# Antibody variants against the diversity-generating retroelement protein Avd

The target was the bacterial diversity-generating retroelement protein Avd.

Target sequence: MAEDLKLVQKSYDLCQWMFAHTNKFPKSHRFSIAVRIEVLFLDFLEAVSLAEYRRNKLPLLQKADEQLFRLRLLVRLSHAMKFINTNSYEFAAQGLNELGRILGGLIKKQPAA

Starting antibody Fv, numbered sequentially along each chain: VH: QVQLQESGPGLVKPSETLSLTCTVSGFSISSGSWHWVRQAPGKGLEWLGVIRVSGGTNYNTPFTSRLTISVDTSKNQFSLKLSSVTAADTAVYYCARTEPSGLSHWGQGTLVTVSS VL: EIVLTQSPDFQSVTPKEKVTITCRASQSVSKLLHWYQQKPDQSPKLLIKHISELASGIPSRFSGSGSGTDFTLTINSLEAEDAATYYCQQSDGDTQTFGQGTKLEIK

The two are predicted to dock like this:
Amino acid sequence: MAEDLKLVQKSYDLCQWMFAHTNKFPKSHRFSIAVRIEVLFLDFLEAVSLAEYRRNKLPLLQKADEQLFRLRLLVRLSHAMKFINTNSYEFAAQGLNELGRILGGLIKKQPAA
Amino acid sequence: QVQLQESGPGLVKPSETLSLTCTVSGFSISSGSWHWVRQAPGKGLEWLGVIRVSGGTNYNTPFTSRLTISVDTSKNQFSLKLSSVTAADTAVYYCARTEPSGLSHWGQGTLVTVSS
Amino acid sequence: EIVLTQSPDFQSVTPKEKVTITCRASQSVSKLLHWYQQKPDQSPKLLIKHISELASGIPSRFSGSGSGTDFTLTINSLEAEDAATYYCQQSDGDTQTFGQGTKLEIK
């Protein structure tokens, strides 16, 4: 219960922060990397939020875990391409890692399929 | 417990190079970001720059031509070199560690006076 | 460069009163805004990170708030030991910057 609320709340906060940064990406990459990050984060937020209301949570939690992996990849690429600075990258990376630790704990608590 | 300690000469002649070392204990320098901050007497804090063992350096704009920050992982130390100093560089120099955003650990500071 | 301007520069305050210090940024700062306390002849100490998150060991009478360009440090019930200079700092930009400082004295 507290872990589910913690995951959704931290995801919402990091999502808002991330959108403020993708909003500043160069126009030439708006419809590629920025949109991809935004869509992945929205899909992640949806999956973790819906899992609160499902009896069988595992498929949604595993989908969310895959979306976190993709988010880490694109955030790292965004830093390599200098769309976000090193300070912002470190904040984002730590935030995504924290979400992953909470999500991993929730996955471990689920019955095997 | 993480401890940071600045060391180096307290007096430097004008036009010479100010050189300081920060010794880190209780934590590996390979993790985190390592900063230099100074404070002229009676004035506020001024950020000089940062080094990451795996990620390079960033320097405050006025210092880009004079400042070098380096790391020695074998000694668990990082260093500051500021060239061509003037009286305006007289200050207390602090080393500090970020975790991951705020400067969570600070050295005691060392006064460096630039005078002939 | 993001310039941080604090207000007031100096304040003389009575113990047990509420104190508010403001920090205004020349451009928007997203989460990476921090507060420090520096007592005379001491190193700065981190009070608050990420606008509102108390650092380890900091009393709950300290709080932070704000967004965009306007940020606030609040001391809800001032104690004598809180006499110090307070700095805001941003790490959102490539160049990190401090505010000019706010000195609090006890009446």
């Amino acid at each position: 219960m507290a872990e589910d609320l913690k995951l959704v709340q931290k995801s919402y906060d990091l999502c808002q922060w991330m959108f403020a940064h993708t909003n500043k990406f160069p126009k030439s990459h708006r419809f590629s990397i920025a949109v991809r990050i935004e869509v992945l984060f929205l899909d992640f937020l949806e999956a973790v939020s819906l899992a609160e209301y499902r009896r069988n949570k595992l498929p949604l939690l595993q989908k969310a875990d895959e979306q976190l992996f993709r988010l880490r990849l694109l955030v790292r690429l965004s830093h390599a391409m200098k769309f976000i600075n090193t300070n912002s990258y470190e904040f984002a990376a730590q935030g995504l890692n924290e979400l992953g630790r909470i999500l991993g704990g929730l996955i471990k608590k689920q019955p095997a399929a | 417990q993480v401890q940071l300690q600045e060391s180096g000469p307290g007096l430097v002649k004008p036009s010479e190079t100010l050189s300081l070392t920060c010794t880190v204990s209780g934590f590996s320098i390979s993790s985190g970001s390592w900063h230099w901050v100074r404070q002229a007497p009676g004035k506020g804090l001024e950020w000089l720059g940062v080094i990451r063992v795996s990620g390079g350096t960033n320097y405050n704009t006025p210092f880009t031509s004079r400042l070098t920050i380096s790391v020695d992982t074998s000694k668990n130390q990082f260093s500051l070199k500021l060239s061509s100093v003037t009286a305006a560089d007289t200050a207390v120099y602090y080393c500090a560690r970020t975790e991951p955003s705020g400067l969570s650990h600070w050295g005691q500071g060392t006064l460096v006076t630039v005078s002939s | 460069e993001i310039v941080l301007t604090q207000s007031p520069d100096f304040q003389s305050v009575t113990p047990k009163e509420k104190v508010t210090i403001t920090c205004r940024a020349s451009q928007s700062v997203s989460k990476l805004l921090h507060w420090y306390q520096q007592k005379p002849d001491q190193s700065p100490k981190l009070l608050i990170k990420h606008i509102s998150e108390l650092a380890s060991g900091i009393p709950s009478r300290f709080s932070g708030s704000g967004s965009g360009t306007d940020f606030t440090l609040t001391i809800n019930s001032l104690e004598a030991e809180d006499a110090a200079t307070y700095y805001c700092q941003q790490s959102d930009g490539d160049t990190q910057t401090f505010g000019q400082g706010t000195k609090l004295e006890i009446k």

All structures and binding effects described here were computed rather than measured.

## 1. Light-chain p.Ser91Arg

Light-chain Ser91, in CDR-L3, formed a backbone hydrogen bond with Avd Asn87. Its replacement by arginine was predicted to be tolerated, without benefit, and the starting design remained the current lead. Arginine kept the backbone bond and added another hydrogen bond to Asn87, a gain perhaps offset by the cost of confining a long, charged side chain.

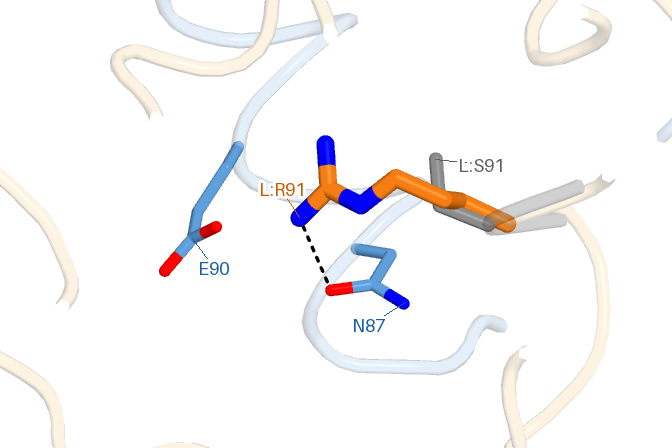
Light-chain p.Ser91Arg is shown with Avd Asn87 and Glu90, with the old side chain gray, the new one orange and target residues blue. Dashes in these pictures mark polar contacts in a single prediction; a bond that most other predictions lack is treated as absent in the text.

## 2. Heavy-chain p.Pro100Ser

Serine replaced heavy-chain Pro100, a CDR-H3 residue that rested against Avd Gln94. The change was predicted to be harmless but no improvement, and was not retained. Serine only grazed Gln94, while neighboring heavy-chain Glu99 gained a backbone hydrogen bond to it, which may have compensated for the lost packing.

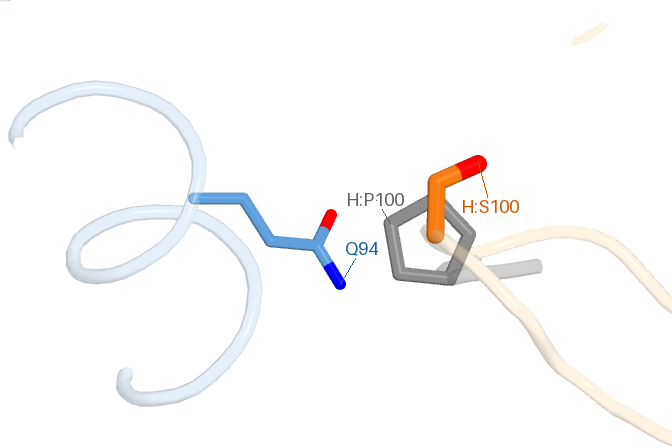
Heavy-chain p.Pro100Ser is shown beside Avd Gln94.

## 3. Heavy-chain p.Ser33Gly and p.Arg52Glu

Heavy-chain Ser33 (CDR-H1) lightly contacted Avd Glu90, whereas heavy-chain Arg52 (CDR-H2) lay against Avd Thr86 and Glu90, hydrogen-bonded to Asn87 and formed a salt bridge with Glu90. With glycine and glutamate in their respective places, the variant was expected to be a weaker binder than the current lead and was dropped. No reliable binding pose emerged. Repulsion between the new glutamate and Avd Glu90 was a plausible cause, although the two changes were not separated.

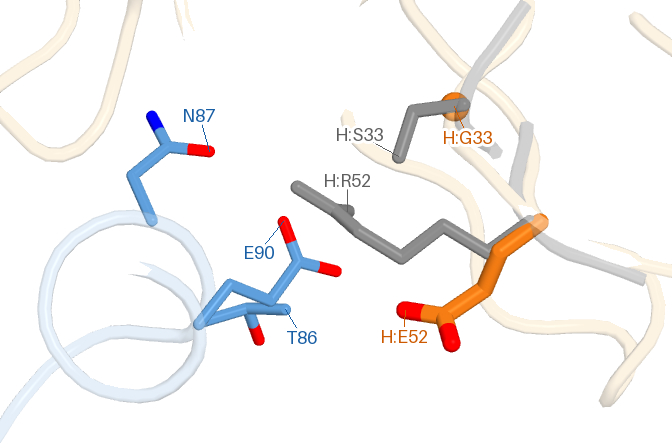
Heavy-chain p.Arg52Glu and p.Ser33Gly are overlaid on the earlier design's pose, with Avd Thr86, Asn87 and Glu90.

## 4. Light-chain p.Asp94Arg

Light-chain Asp94, in CDR-L3, made only marginal contact with the Avd loop residue Asn85. Arginine here was predicted to be damaging, so the current lead stood. The antibody could not be placed on Avd with confidence. Reversed charge or added bulk may have been responsible, but the faint original contact did not explain the loss.

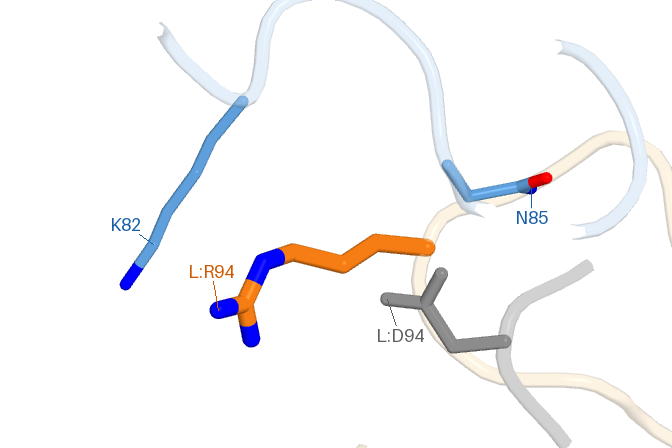
Light-chain p.Asp94Arg appears with Avd Lys82 and Asn85.

## 5. Heavy-chain p.Pro100Leu and light-chain p.Asp92Ser

Leucine replaced heavy-chain Pro100, which leaned on Avd Gln94, and serine replaced light-chain Asp92 (CDR-L3), which had a backbone hydrogen bond with Avd Asn85. Together the changes were predicted to be harmful, and neither was kept. The modelled complex was too uncertain to assign contacts. Either change could have altered the shape of its loop, and their effects could not be told apart.

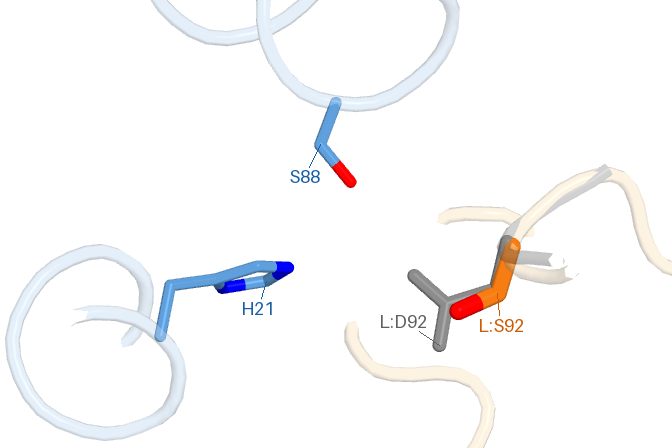
Light-chain p.Asp92Ser is drawn with Avd His21 and Ser88.

## 6. Heavy-chain p.Ser33His

Heavy-chain Ser33, which just reached Avd Glu90, was changed to histidine. This variant was expected to be a weaker binder and was set aside. It gave no dependable pose, so crowding by the larger imidazole ring remained only a possible explanation.

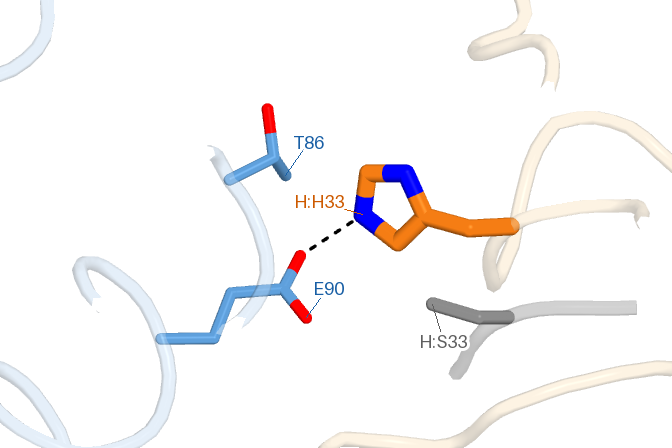
Heavy-chain p.Ser33His is shown near Avd Thr86 and Glu90.

## 7. Light-chain p.Gly93Ala

Light-chain Gly93, in CDR-L3, formed a backbone hydrogen bond with Avd Asn87. Alanine at this position was predicted to be advantageous, and the variant became the current lead. The hydrogen bond was no longer seen, and alanine merely brushed Avd Asn85 and Asn87, so the contacts did not account for the gain. Because alanine allows fewer backbone conformations than glycine, it may have steadied the loop.

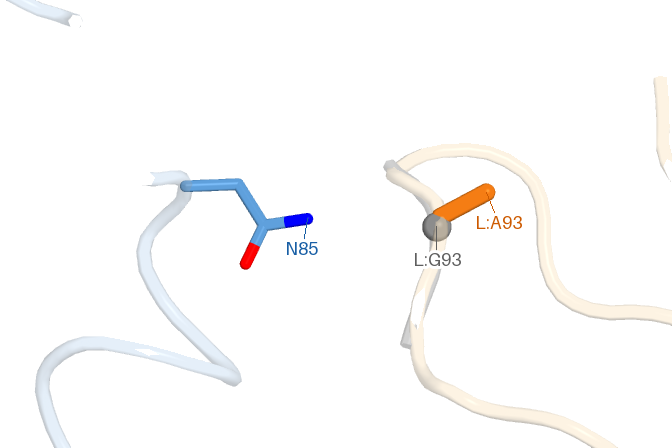
Light-chain p.Gly93Ala appears beside Avd Asn85.

## 8. Light-chain p.Leu32Tyr

Light-chain Leu32, in CDR-L1, nestled against Asn87 and Phe91 on an Avd helix. Exchanging it for tyrosine was predicted to be severely damaging, and the current lead kept leucine. No credible pose was obtained. The longer, rigid phenol side chain probably did not fit a space that suited a branched aliphatic one.

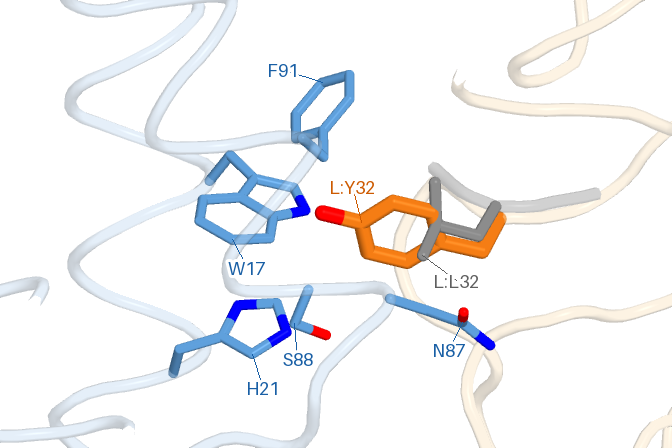
Light-chain p.Leu32Tyr is overlaid on the earlier design's pose, among Avd Trp17, His21, Asn87, Ser88 and Phe91.

## 9. Heavy-chain p.Arg52Ala

In the current lead, heavy-chain Arg52 lay against Avd Thr86, hydrogen-bonded to Asn87 and paired with the charge of Glu90. Truncation to alanine gave a variant expected to be a much weaker binder, which was discarded. Its position on Avd was unresolved. A methyl group offers neither the reach nor the hydrogen-bond donors of arginine, which likely explained the size of the loss.

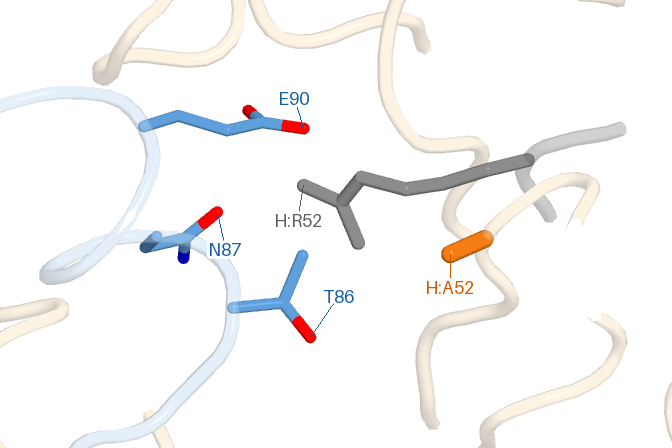
Heavy-chain p.Arg52Ala is drawn with Avd Thr86, Asn87 and Glu90.

## 10. Light-chain p.Asp92Gly

Glycine replaced light-chain Asp92, which still had its backbone hydrogen bond with Avd Asn85. The change was predicted to be harmful and was not carried forward. The bond persisted with glycine, so the direct contact did not explain the result. Greater loop flexibility or loss of the carboxylate may have mattered, and the latter would also fit variant 5, which had serine here alongside another change.

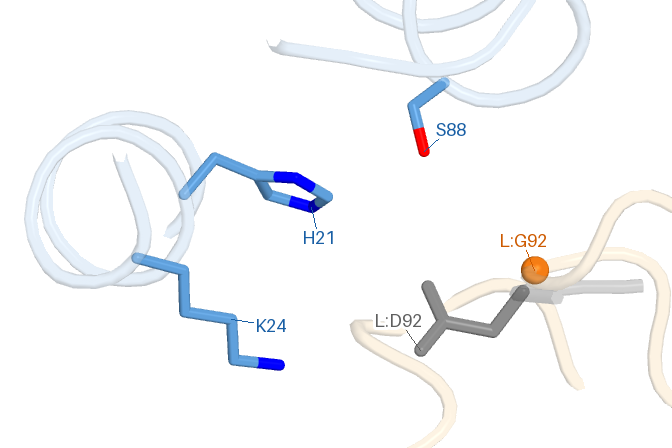
Light-chain p.Asp92Gly is shown with Avd His21, Lys24 and Ser88.

## 11. Light-chain p.Gln96Glu

Light-chain Gln96, in CDR-L3, made glancing contact with Avd Asn87. Conversion to glutamate was predicted to be helpful, and the change joined light-chain p.Gly93Ala in the current lead. Glutamate formed a hydrogen bond with Asn87. Its carboxylate is close in size to the glutamine amide but is a stronger acceptor, which probably suited the donor groups of the target asparagine.

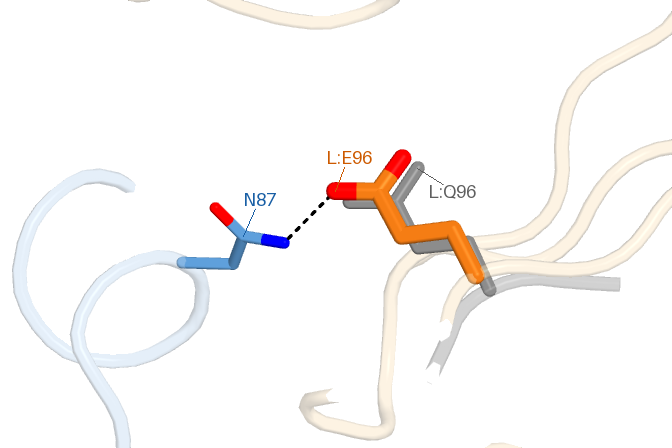
Light-chain p.Gln96Glu appears next to Avd Asn87.

## 12. Heavy-chain p.Arg52His

At this stage, heavy-chain Arg52 contacted Avd Thr86 and formed its salt bridge with Glu90. Histidine was predicted to be tolerated, about level with the current lead, which retained arginine. The ring preserved the packing against Thr86 and made a hydrogen bond to Glu90 in place of the salt bridge. Taken with the alanine result, this suggested that packing and a polar link to Glu90 mattered more than a full positive charge.

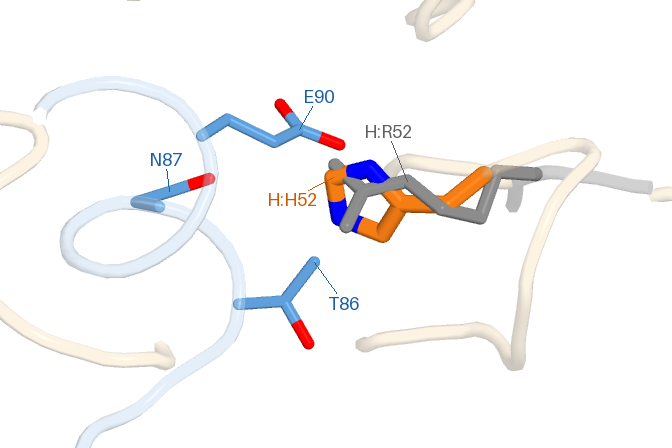
Heavy-chain p.Arg52His is shown with Avd Thr86, Asn87 and Glu90.

## 13. Light-chain p.Ser30Phe

Light-chain Ser30, in CDR-L1, was hydrogen-bonded to Avd Trp17. Phenylalanine in its place was predicted to be highly damaging, leaving the current lead unchanged. The ring lay against Avd Ala20, His21 and Lys24, but the bond to Trp17 disappeared. The new packing apparently did not make up for that loss, or for any strain from accommodating the ring.

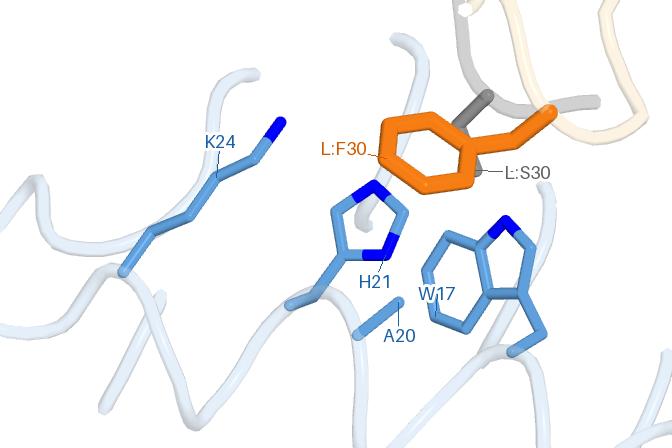
Light-chain p.Ser30Phe is drawn with Avd Trp17, Ala20, His21 and Lys24.

## 14. Light-chain p.Leu32Phe

Light-chain Leu32, still seated against Avd Asn87 and Phe91, was changed to phenylalanine. The variant was expected to be a far weaker binder and was not adopted. As with tyrosine, no trustworthy pose was found. Since phenylalanine lacks the tyrosine hydroxyl, the size and shape of the aromatic ring were the likely shared problem.

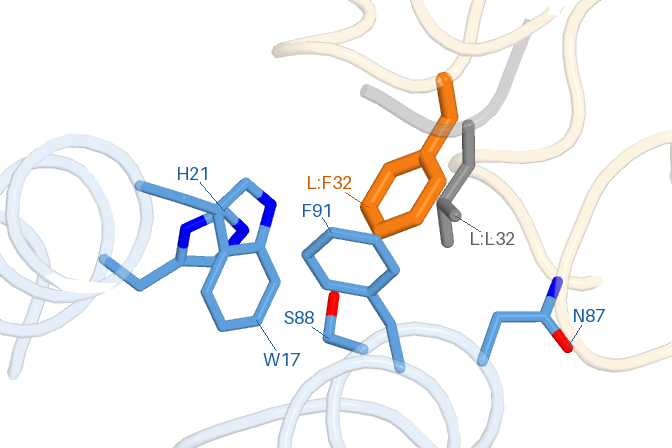
Light-chain p.Leu32Phe appears among Avd Trp17, His21, Asn87, Ser88 and Phe91.

## 15. Heavy-chain p.Gly55Glu and p.Ser101Asn

Neither heavy-chain Gly55 (CDR-H2) nor heavy-chain Ser101 (CDR-H3) contacted Avd consistently. Changing them to glutamate and asparagine, respectively, was predicted to be advantageous, and both entered the current lead. The glutamate rested against Avd Thr86, the asparagine skimmed Avd Asn87 and Phe91, and light-chain Asp94 gained a hydrogen bond to Avd Asn85. The broader contact may have produced the gain, but neither change could be credited alone.

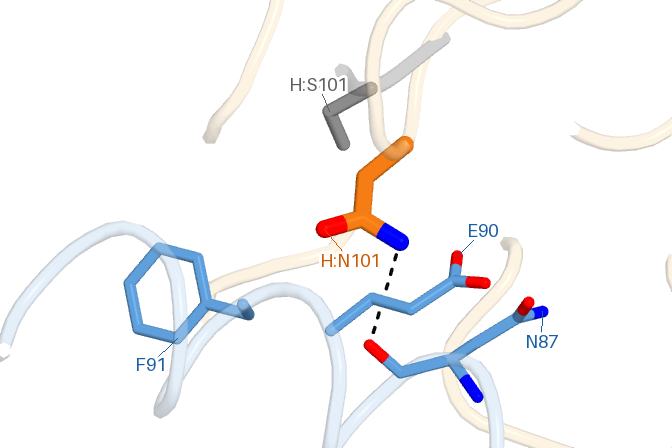
Heavy-chain p.Ser101Asn is shown with Avd Asn87, Glu90 and Phe91.

## The best design and the preferences of Avd

Variant 15 ranked highest and was expected to be a much stronger binder than the starting design, although its interface was modelled with only moderate confidence. It carried light-chain p.Gly93Ala and p.Gln96Glu with heavy-chain p.Gly55Glu and p.Ser101Asn.

Final sequence: VH: QVQLQESGPGLVKPSETLSLTCTVSGFSISSGSWHWVRQAPGKGLEWLGVIRVSEGTNYNTPFTSRLTISVDTSKNQFSLKLSSVTAADTAVYYCARTEPNGLSHWGQGTLVTVSS VL: EIVLTQSPDFQSVTPKEKVTITCRASQSVSKLLHWYQQKPDQSPKLLIKHISELASGIPSRFSGSGSGTDFTLTINSLEAEDAATYYCQQSDADTETFGQGTKLEIK

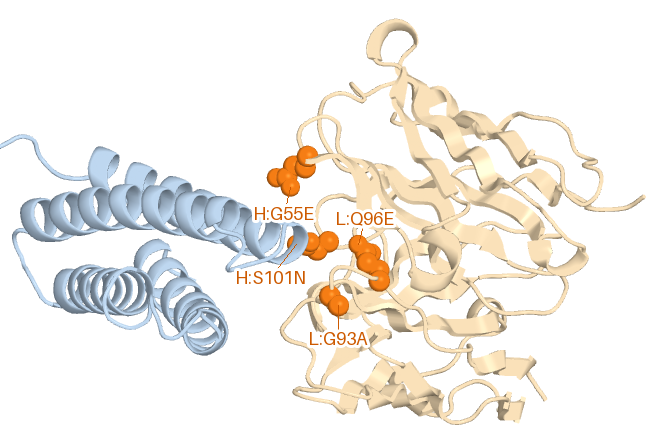
The whole final complex is shown with Avd pale blue, the antibody pale orange and side chains that differ from the start as orange spheres.

The predictions favored a binder centered on the Avd stretch from Asn85 to Gln94, together with Trp17. Heavy-chain position 52 needed a side chain able to pack against Avd Thr86 and bond with Glu90, as arginine and histidine both did. Light-chain position 32 favored leucine against Avd Asn87 and Phe91, and light-chain position 30 favored a small serine bonded to Avd Trp17. Light-chain Lys31 and His50 also covered Avd Phe91 but were never varied.

In light-chain CDR-L3, the predictions favored alanine at 93, glutamate at 96 as a partner for Avd Asn87, and retention of the aspartates at 92 and 94 near Avd Asn85. Heavy-chain Glu55 and Asn101 were favored as a pair. There was latitude for arginine at light-chain 91 and serine at heavy-chain 100.

The predictions argued most strongly against aromatic rings at light-chain 30 and 32 and truncation of heavy-chain Arg52. They also disfavored histidine at heavy-chain 33, glycine at light-chain 92 and arginine at light-chain 94.